Editing an antibody Fv against an Icd-like protein

The target was the host cell division inhibitor Icd-like protein from Enterobacterales.

Target sequence, possibly a single domain: MRNHTTHPQGRDLHTQNKAIWRFLAVPVSAPDVSPIVLQVIASSEQEARDSNPGWLLFFAARLPAQEVRHGA

Starting Fv, numbered sequentially along each chain: VH: QVQLQQPGAELVKPGASVKLSCKASGYDVTDYYINWVKQRPGQGLEWIGNIIFLNGMTNYNERFKSKATLTVDTSSSTAYMQLSSLTSDDSAVYYCARQDIDEGKLDYWGQGTLVTVSA VL: EIVMTQAAPSVPVTPGESVSISCRSSKSVRGVFGYDLLYWFLQRPGQSPQLLIYRASNRFSGVPDRFSGSGSGTAFTLRISRVEAEDVGVYYCLQSKYRQQTFGAGTKLELK

Folding the sequences together gives this model.
Amino acid sequence: MRNHTTHPQGRDLHTQNKAIWRFLAVPVSAPDVSPIVLQVIASSEQEARDSNPGWLLFFAARLPAQEVRHGA
Amino acid sequence: QVQLQQPGAELVKPGASVKLSCKASGYDVTDYYINWVKQRPGQGLEWIGNIIFLNGMTNYNERFKSKATLTVDTSSSTAYMQLSSLTSDDSAVYYCARQDIDEGKLDYWGQGTLVTVSA
Amino acid sequence: EIVMTQAAPSVPVTPGESVSISCRSSKSVRGVFGYDLLYWFLQRPGQSPQLLIYRASNRFSGVPDRFSGSGSGTAFTLRISRVEAEDVGVYYCLQSKYRQQTFGAGTKLELK
């Protein structure tokens, strides 16, 4: 079956939500510094980690995307 | 009102362990560290370590790694520090202090627990 | 390992004078976002420490404006203008650039 922009609503494919993935983060190059907070909008934790390869990330929270302003 | 409640005193014998508590109230503890700080009589402040409620991540002063163990119980908003193999050098006041993760402020401190190690 | 040095163990002062207390670090305390992660505390006799200054130069809420922090990188100063009797106590600096945070040894402010 060819995947299109229109899907049956029963699978919720059009409602796949991005979330705010909140991490404590240190630079890979300086892991002994105090962590900062990084928030990454992504569909999964792994996607969020993959988009930030220069950081060691410690998972902190998954927040609803509605707390992030659109168009940011 | 933000409060960090600590018991006033603990009397313990050499070689024993003690578990000190720091009960937080008046704020959402999730995104705050609790720091533990030692002060012997007439001496300065020594940073022992901290722990964040969110995920239990800890950081220790290397000098205290074999002495102190930090834990949290999120359901009771309480942080704990266990001190092991107590000696007279462990006799001190132990403070807890919260620290926000954004600005790093140690803005609220407990009243401290006086630990006395005595035969 | 980062060392925090407060060179003066005590500073005598007359009420109404201004005084400066010094803190130096063996490494830069400037964090990832460019802030100096340097904090000042006062411990009055018999009390818990209280926060005065965060990020080198910001007064904490409720701290009188006669307290000010300055410096950058490795050298920092707490200035107290028009010292009052209630300012007596021990002043500590703290660095939080590193996970292992470090207090200075303290500087005791004493009335002459």
């Amino acid at each position: 079956m060819r995947n299109h922009t229109t899907h049956p609503q029963g699978r919720d494919l059009h409602t796949q939500n991005k979330a705010i993935w909140r991490f404590l983060a240190v630079p890979v190059s300086a892991p002994d510094v105090s962590p900062i907070v990084l928030q990454v909008i992504a569909s999964s934790e792994q996607e969020a980690r993959d988009s930030n390869p220069g950081w060691l990330l410690f998972f902190a929270a998954r927040l609803p995307a509605q707390e992030v302003r659109h168009g940011a | 009102q933000v409060q960090l409640q600590q018991p006033g005193a603990e009397l313990v014998k050499p070689g024993a362990s003690v578990k000190l508590s720091c009960k937080a109230s008046g704020y959402d503890v999730t995104d705050y560290y609790i720091n533990w700080v030692k002060q012997r009589p007439g001496q300065g402040l020594e940073w022992i370590g901290n722990i964040i409620f969110l995920n239990g991540m800890t950081n220790y002063n290397e000098r205290f790694k074999s002495k102190a163990t930090l834990t949290v119980d999120t359901s009771s908003s309480t942080a704990y520090m266990q001190l092991s193999s107590l000696t007279s050098d462990d006799s001190a006041v132990y403070y807890c202090a919260r620290q926000d993760i954004d600005e790093g402020k140690l803005d609220y401190w407990g009243q401290g627990t006086l630990v006395t190690v005595s035969a | 390992e980062i060392v925090m040095t407060q060179a003066a163990p005590s500073v005598p002062v007359t009420p109404g004078e201004s005084v400066s207390i010094s803190c130096r670090s063996s490494k830069s305390v400037r964090g990832v976002f460019g802030y100096d992660l340097l904090y000042w505390f006062l411990q009055r006799p018999g009390q818990s420490p209280q926060l005065l200054i965060y990020r080198a130069s910001n007064r904490f809420s409720g701290v009188p404006d006669r307290f000010s922090g300055s410096g950058s990188g490795t050298a920092f100063t707490l200035r107290i203008s028009r010292v009052e009797a209630e300012d007596v106590g021990v002043y500590y600096c703290l660095q939080s650039k590193y996970r292992q945070q470090t207090f200075g040894a303290g500087t005791k402010l004493e009335l002459k």

Nothing was measured at the bench: every structure and outcome was a computed prediction.

Step 1. Heavy-chain Y33P/I101Y replaced Tyr33, which grazed target Leu24 and Pro35, and Ile101, which rested on target Val37. The predicted verdict was reduced binding. The variant could not be placed reliably, so its contacts were unknown. Proline may have distorted CDR-H1, or tyrosine may have crowded target Val37.

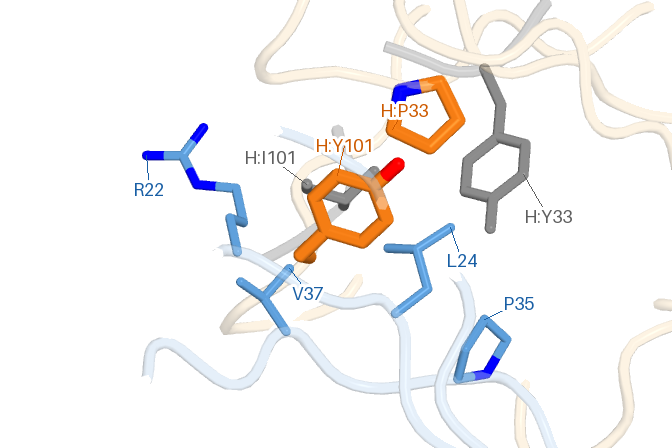
Heavy-chain Y33P/I101Y near target Arg22, Leu24, Pro35 and Val37, with old side chains gray, new ones orange and target residues blue. These views use one predicted model apiece and draw its polar contacts as dashes; the discussion ignores those that don't recur across predictions.

Step 2. Heavy-chain N55T came with light-chain R99I. Asn55 had hydrogen-bonded to the backbone of target Phe59, and Arg99 to that of target Pro31 and Asp32. The prediction: a worse binder. No dependable pose emerged, but isoleucine lacks arginine's side-chain hydrogen-bond donors, which may have mattered.

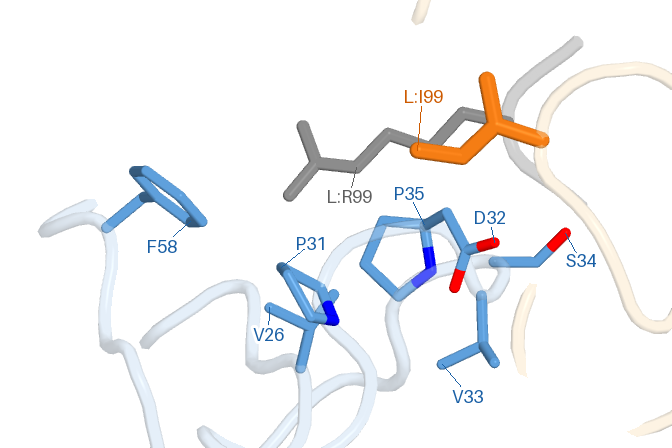
Light-chain R99I beside the target loop from Pro31 to Pro35.

Step 3. Light-chain S96D/K97Y altered CDR-L3 residues whose backbones hydrogen-bonded to target Ser34; Lys97 also lay against target Val33. With these edits, the binder was expected to grip far more loosely than the incumbent, still the starting design. Its placement was too uncertain to reveal a cause.

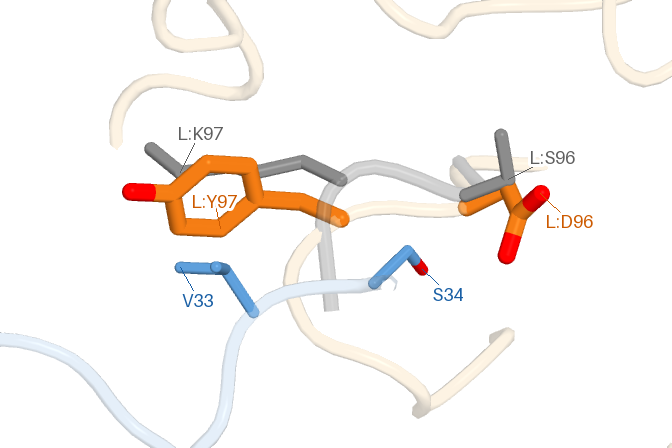
Light-chain S96D/K97Y laid onto the earlier design's pose, with target Val33 and Ser34.

Step 4. Light-chain S96D alone changed the serine whose backbone bonded to target Ser34. The computed verdict was reduced binding, without a trustworthy pose. A carboxylate may have been poorly tolerated so near the target loop. The drop was smaller than in step 3, suggesting that K97Y had added to that loss.

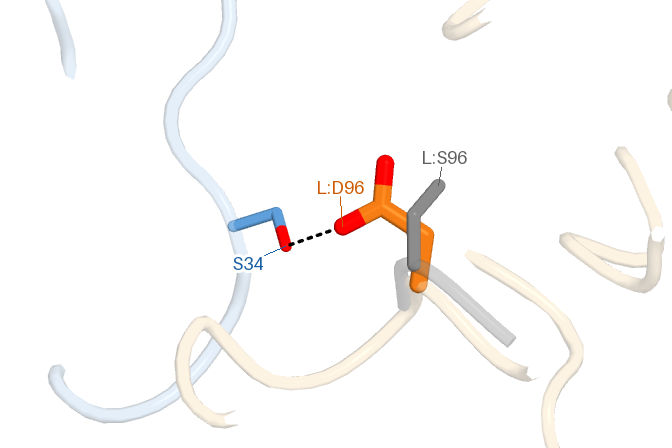
Light-chain S96D next to target Ser34.

Step 5. Heavy-chain N55D/I101L replaced the asparagine bonded to target Phe59 and the isoleucine on target Val37. The modelled result: a worse binder. Leu101 reached target Leu24 as well as Val37, but Asp55 only brushed target Phe59, and light-chain Lys97 came off target Val33. Exchanging a neutral amide for a charge beside a hydrophobic surface may have outweighed any added packing.

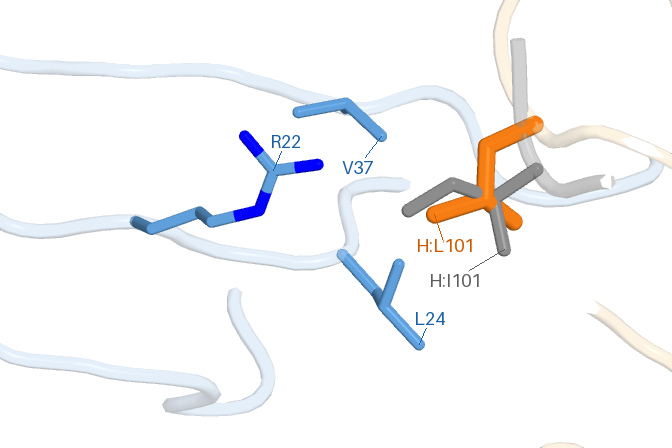
Heavy-chain I101L with target Arg22, Leu24 and Val37.

Step 6. Heavy-chain D102S was paired with light-chain Y98R. Asp102 had no consistent partner, while Tyr98 lay against target Asp32 and Val33 and bonded through its backbone to target Ser34. Once edited, the binder was predicted to hold more loosely than the incumbent. The pose was unresolved, so contacts could not explain why.

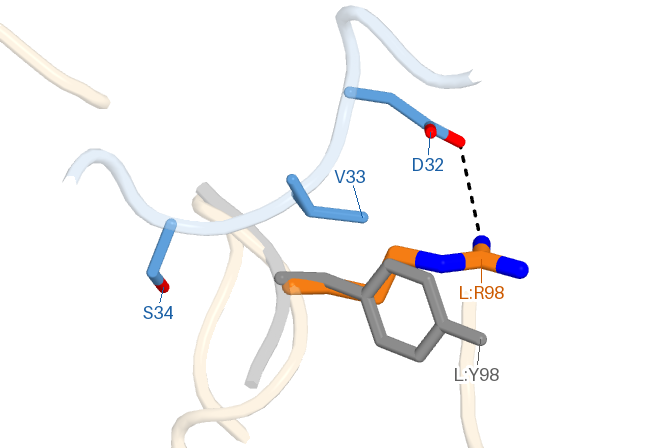
Light-chain Y98R with target Asp32, Val33 and Ser34.

Step 7. Heavy-chain N55L and light-chain K97M replaced the asparagine bonded to target Phe59 and the lysine on target Val33 and Ser34. The predicted verdict was improved binding, and this variant became the incumbent. Leu55 traded the hydrogen bond for packing against target Leu24, while Met97 kept lysine's contacts without its charge. Nonpolar side chains plausibly suited these hydrophobic partners, though neither edit was isolated. Elsewhere, heavy-chain Asp102 formed a salt bridge with target Arg22, heavy-chain Ile101 met target Leu24 as heavy-chain Ile52 and Met57 left it, and light-chain Val32 moved from target Pro27 to Ile36.

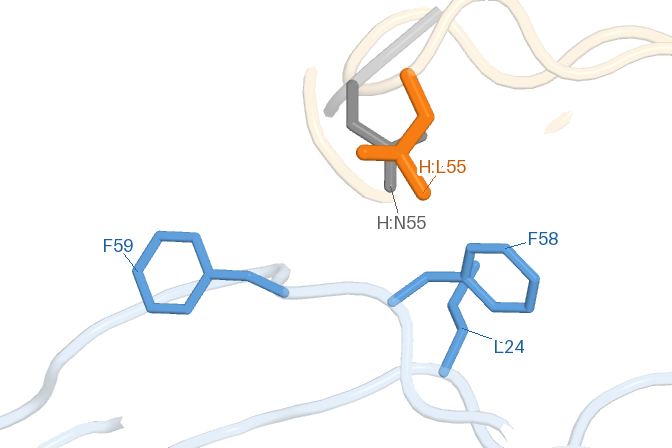
Heavy-chain N55L among target Leu24, Phe58 and Phe59.

Step 8. Heavy-chain I101F accompanied light-chain Y98R. Ile101 had touched target Leu24 and Val37, and Tyr98 had covered target Asp32 and Val33. The computed outcome: a worse binder. Phe101 lost target Val37, and Arg98 lost target Val33 while gaining a salt bridge to target Asp32. The new charge pair apparently did not repay the missing hydrophobic packing.

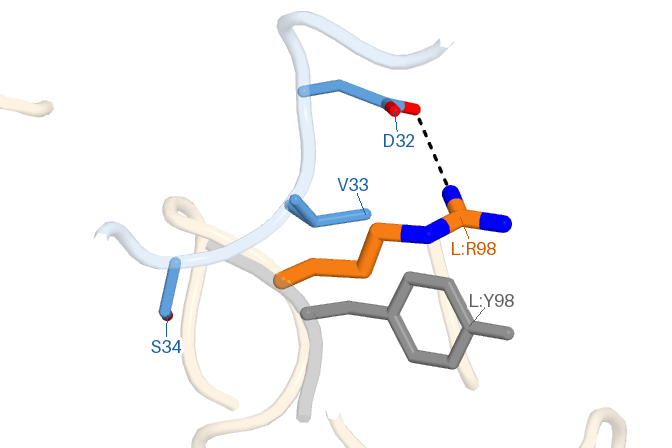
Light-chain Y98R beside target Asp32, Val33 and Ser34.

Step 9. Light-chain F33M/R99W replaced Phe33, on target Ile36, and Arg99, which bonded to target Pro31, Asp32 and Ser34. After these edits, the modelled grip was looser than the incumbent's. Met33 still touched target Ile36; Trp99 kept its main-chain bonds, but its side-chain bond shifted from the backbone of target Pro31 to that of Asp32. Either that shift or the loss of the Phe33 ring could have been responsible.

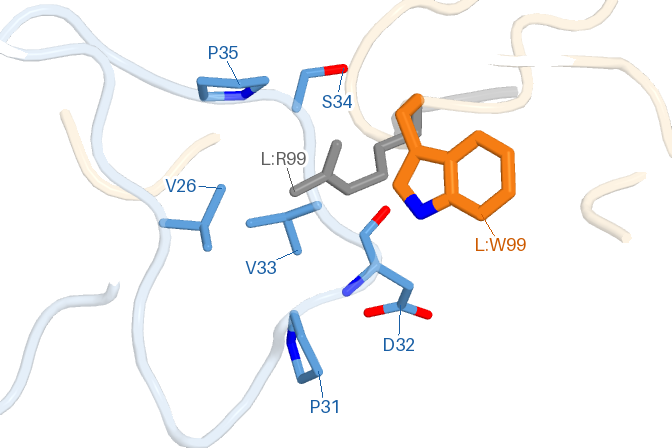
Light-chain R99W with target Val26 and Pro31 through Pro35.

Step 10. Heavy-chain L54F and light-chain Y98I changed the leucine on target Ala60 and the tyrosine on target Asp32 and Val33. The verdict was a predicted reduction in binding. Phe54 stayed on target Ala60, but Ile98 no longer reached target Val33, and heavy-chain Asp102 lost its salt bridge to target Arg22. Both losses may have contributed.

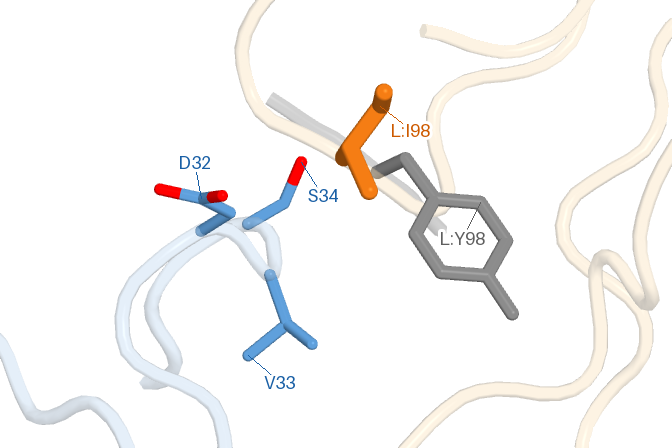
Light-chain Y98I with target Asp32, Val33 and Ser34.

Step 11. Light-chain S96H/Y98L replaced residues whose backbones bonded to target Ser34, with Tyr98 also touching target Asp32 and Val33. The prediction: a much worse binder. No credible pose was found. Extra bulk at position 96 and removal of the ring at 98 may have spoiled the fit of CDR-L3.

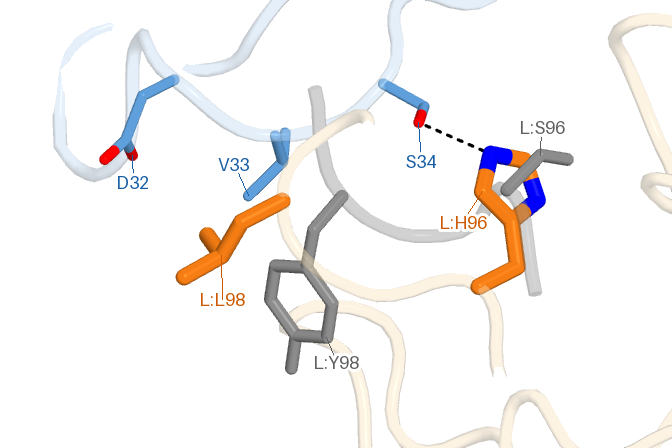
Light-chain S96H/Y98L near target Asp32, Val33 and Ser34.

Step 12. Light-chain V32Y enlarged a CDR-L1 residue that sat against target Ile36 and Trp55. With this edit, the binder was expected to grip more tightly than the incumbent, which it replaced. Tyr32 kept the same partners. The gain belonged to this edit alone, probably because a broad ring covered those hydrophobic side chains more fully than valine.

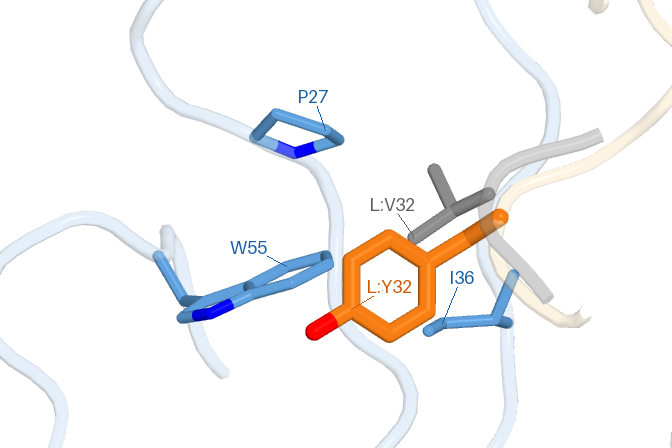
Light-chain V32Y with target Pro27, Ile36 and Trp55.

Step 13. Heavy-chain D102G came with light-chain R99M. Asp102 had paired with target Arg22, and the Arg99 side chain had bonded to the backbone of target Pro31. The computed verdict was greatly reduced binding. Both interactions vanished, and light-chain Tyr32 left target Ile36, although Met99 packed against target Val33 and Pro35. The polar anchors were probably worth more than that packing, and glycine may also have loosened CDR-H3.

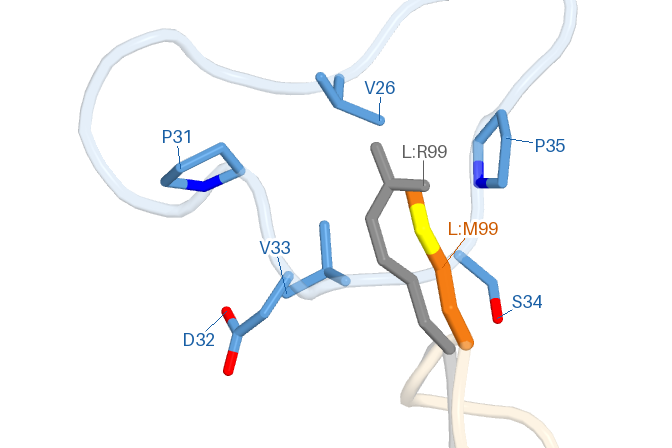
Light-chain R99M beside target Val26 and Pro31 through Pro35.

Step 14. Heavy-chain D102L and light-chain M97L replaced the aspartate paired with target Arg22 and the methionine on target Val33 and Ser34. The modelled outcome: a worse binder. Leu102 touched target Val37 instead. Leu97 kept methionine's contacts and gained a backbone bond to target Ser34, while light-chain Arg99 exchanged its bond to that residue for one to target Val33. The missing salt bridge seemed the likeliest cause.

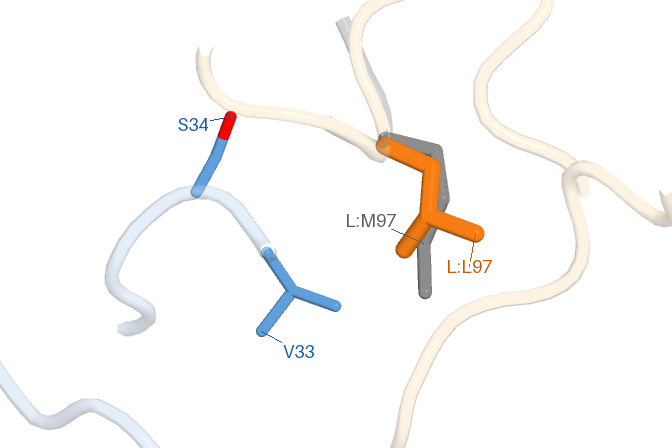
Light-chain M97L with target Val33 and Ser34.

Step 15. Heavy-chain I52L was combined with light-chain F33Y. Ile52 had scarcely reached target Leu24, and Phe33 had rested on target Ile36. With both edits, the predicted grip was tighter than the incumbent's, and both were kept. Leu52 packed against target Leu24, while Tyr33 retained target Ile36 and added a hydrogen bond to the backbone of target Val37. Leucine's different branching, the new hydroxyl or both could have accounted for the gain.

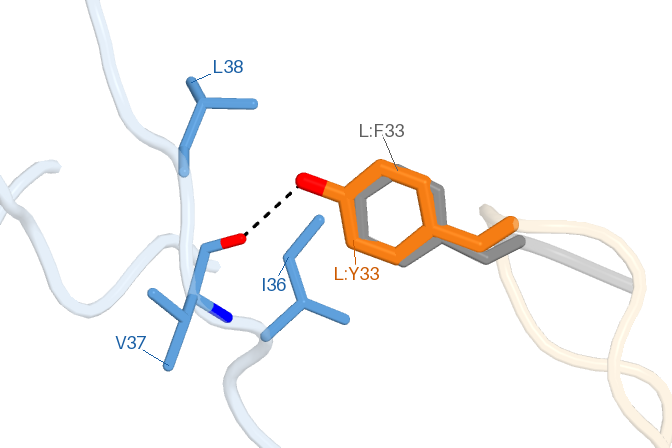
Light-chain F33Y with target Ile36, Val37 and Leu38.

The best design came from step 15 and carried heavy-chain I52L/N55L and light-chain V32Y/F33Y/K97M. It was predicted to bind far better than the start, with moderate confidence in its modelled interface.

Final sequence: VH: QVQLQQPGAELVKPGASVKLSCKASGYDVTDYYINWVKQRPGQGLEWIGNILFLLGMTNYNERFKSKATLTVDTSSSTAYMQLSSLTSDDSAVYYCARQDIDEGKLDYWGQGTLVTVSA VL: EIVMTQAAPSVPVTPGESVSISCRSSKSVRGYYGYDLLYWFLQRPGQSPQLLIYRASNRFSGVPDRFSGSGSGTAFTLRISRVEAEDVGVYYCLQSMYRQQTFGAGTKLELK

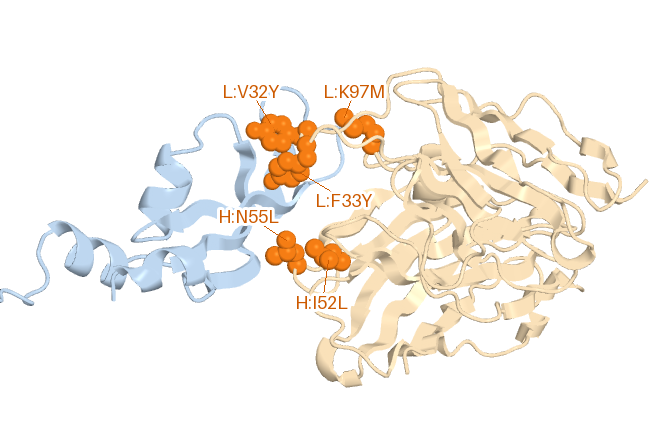
The final complex, with the target pale blue, the binder pale orange and side chains differing from the start as orange spheres.

Overall, the predictions favored hydrophobic cover of the target's strands, with polar anchors alongside, though most edits came in pairs and individual preferences remained inferences. On the heavy chain, this meant aliphatic side chains: Leu52 on target Leu24, Leu54 on target Ala60, Leu55 and Met57 on target Phe58 in the final pose, and Ile101 across target Leu24 and Val37. Acidic heavy-chain Asp31 and Asp102 paired with target Arg22.

On the light chain, they favored tyrosines at 32 and 33 around target Ile36, and a CDR-L3 backbone hydrogen-bonded to target Asp32 and Ser34. That CDR fared best with small Ser96, uncharged Met97, aromatic Tyr98, and Arg99 reaching the backbone of target Pro31. The predictions argued against charge or bulk at light-chain 96, replacing light-chain Tyr98 or Arg99, aromatic rings at heavy-chain 101, and trading the heavy-chain Asp102 salt bridge for more packing.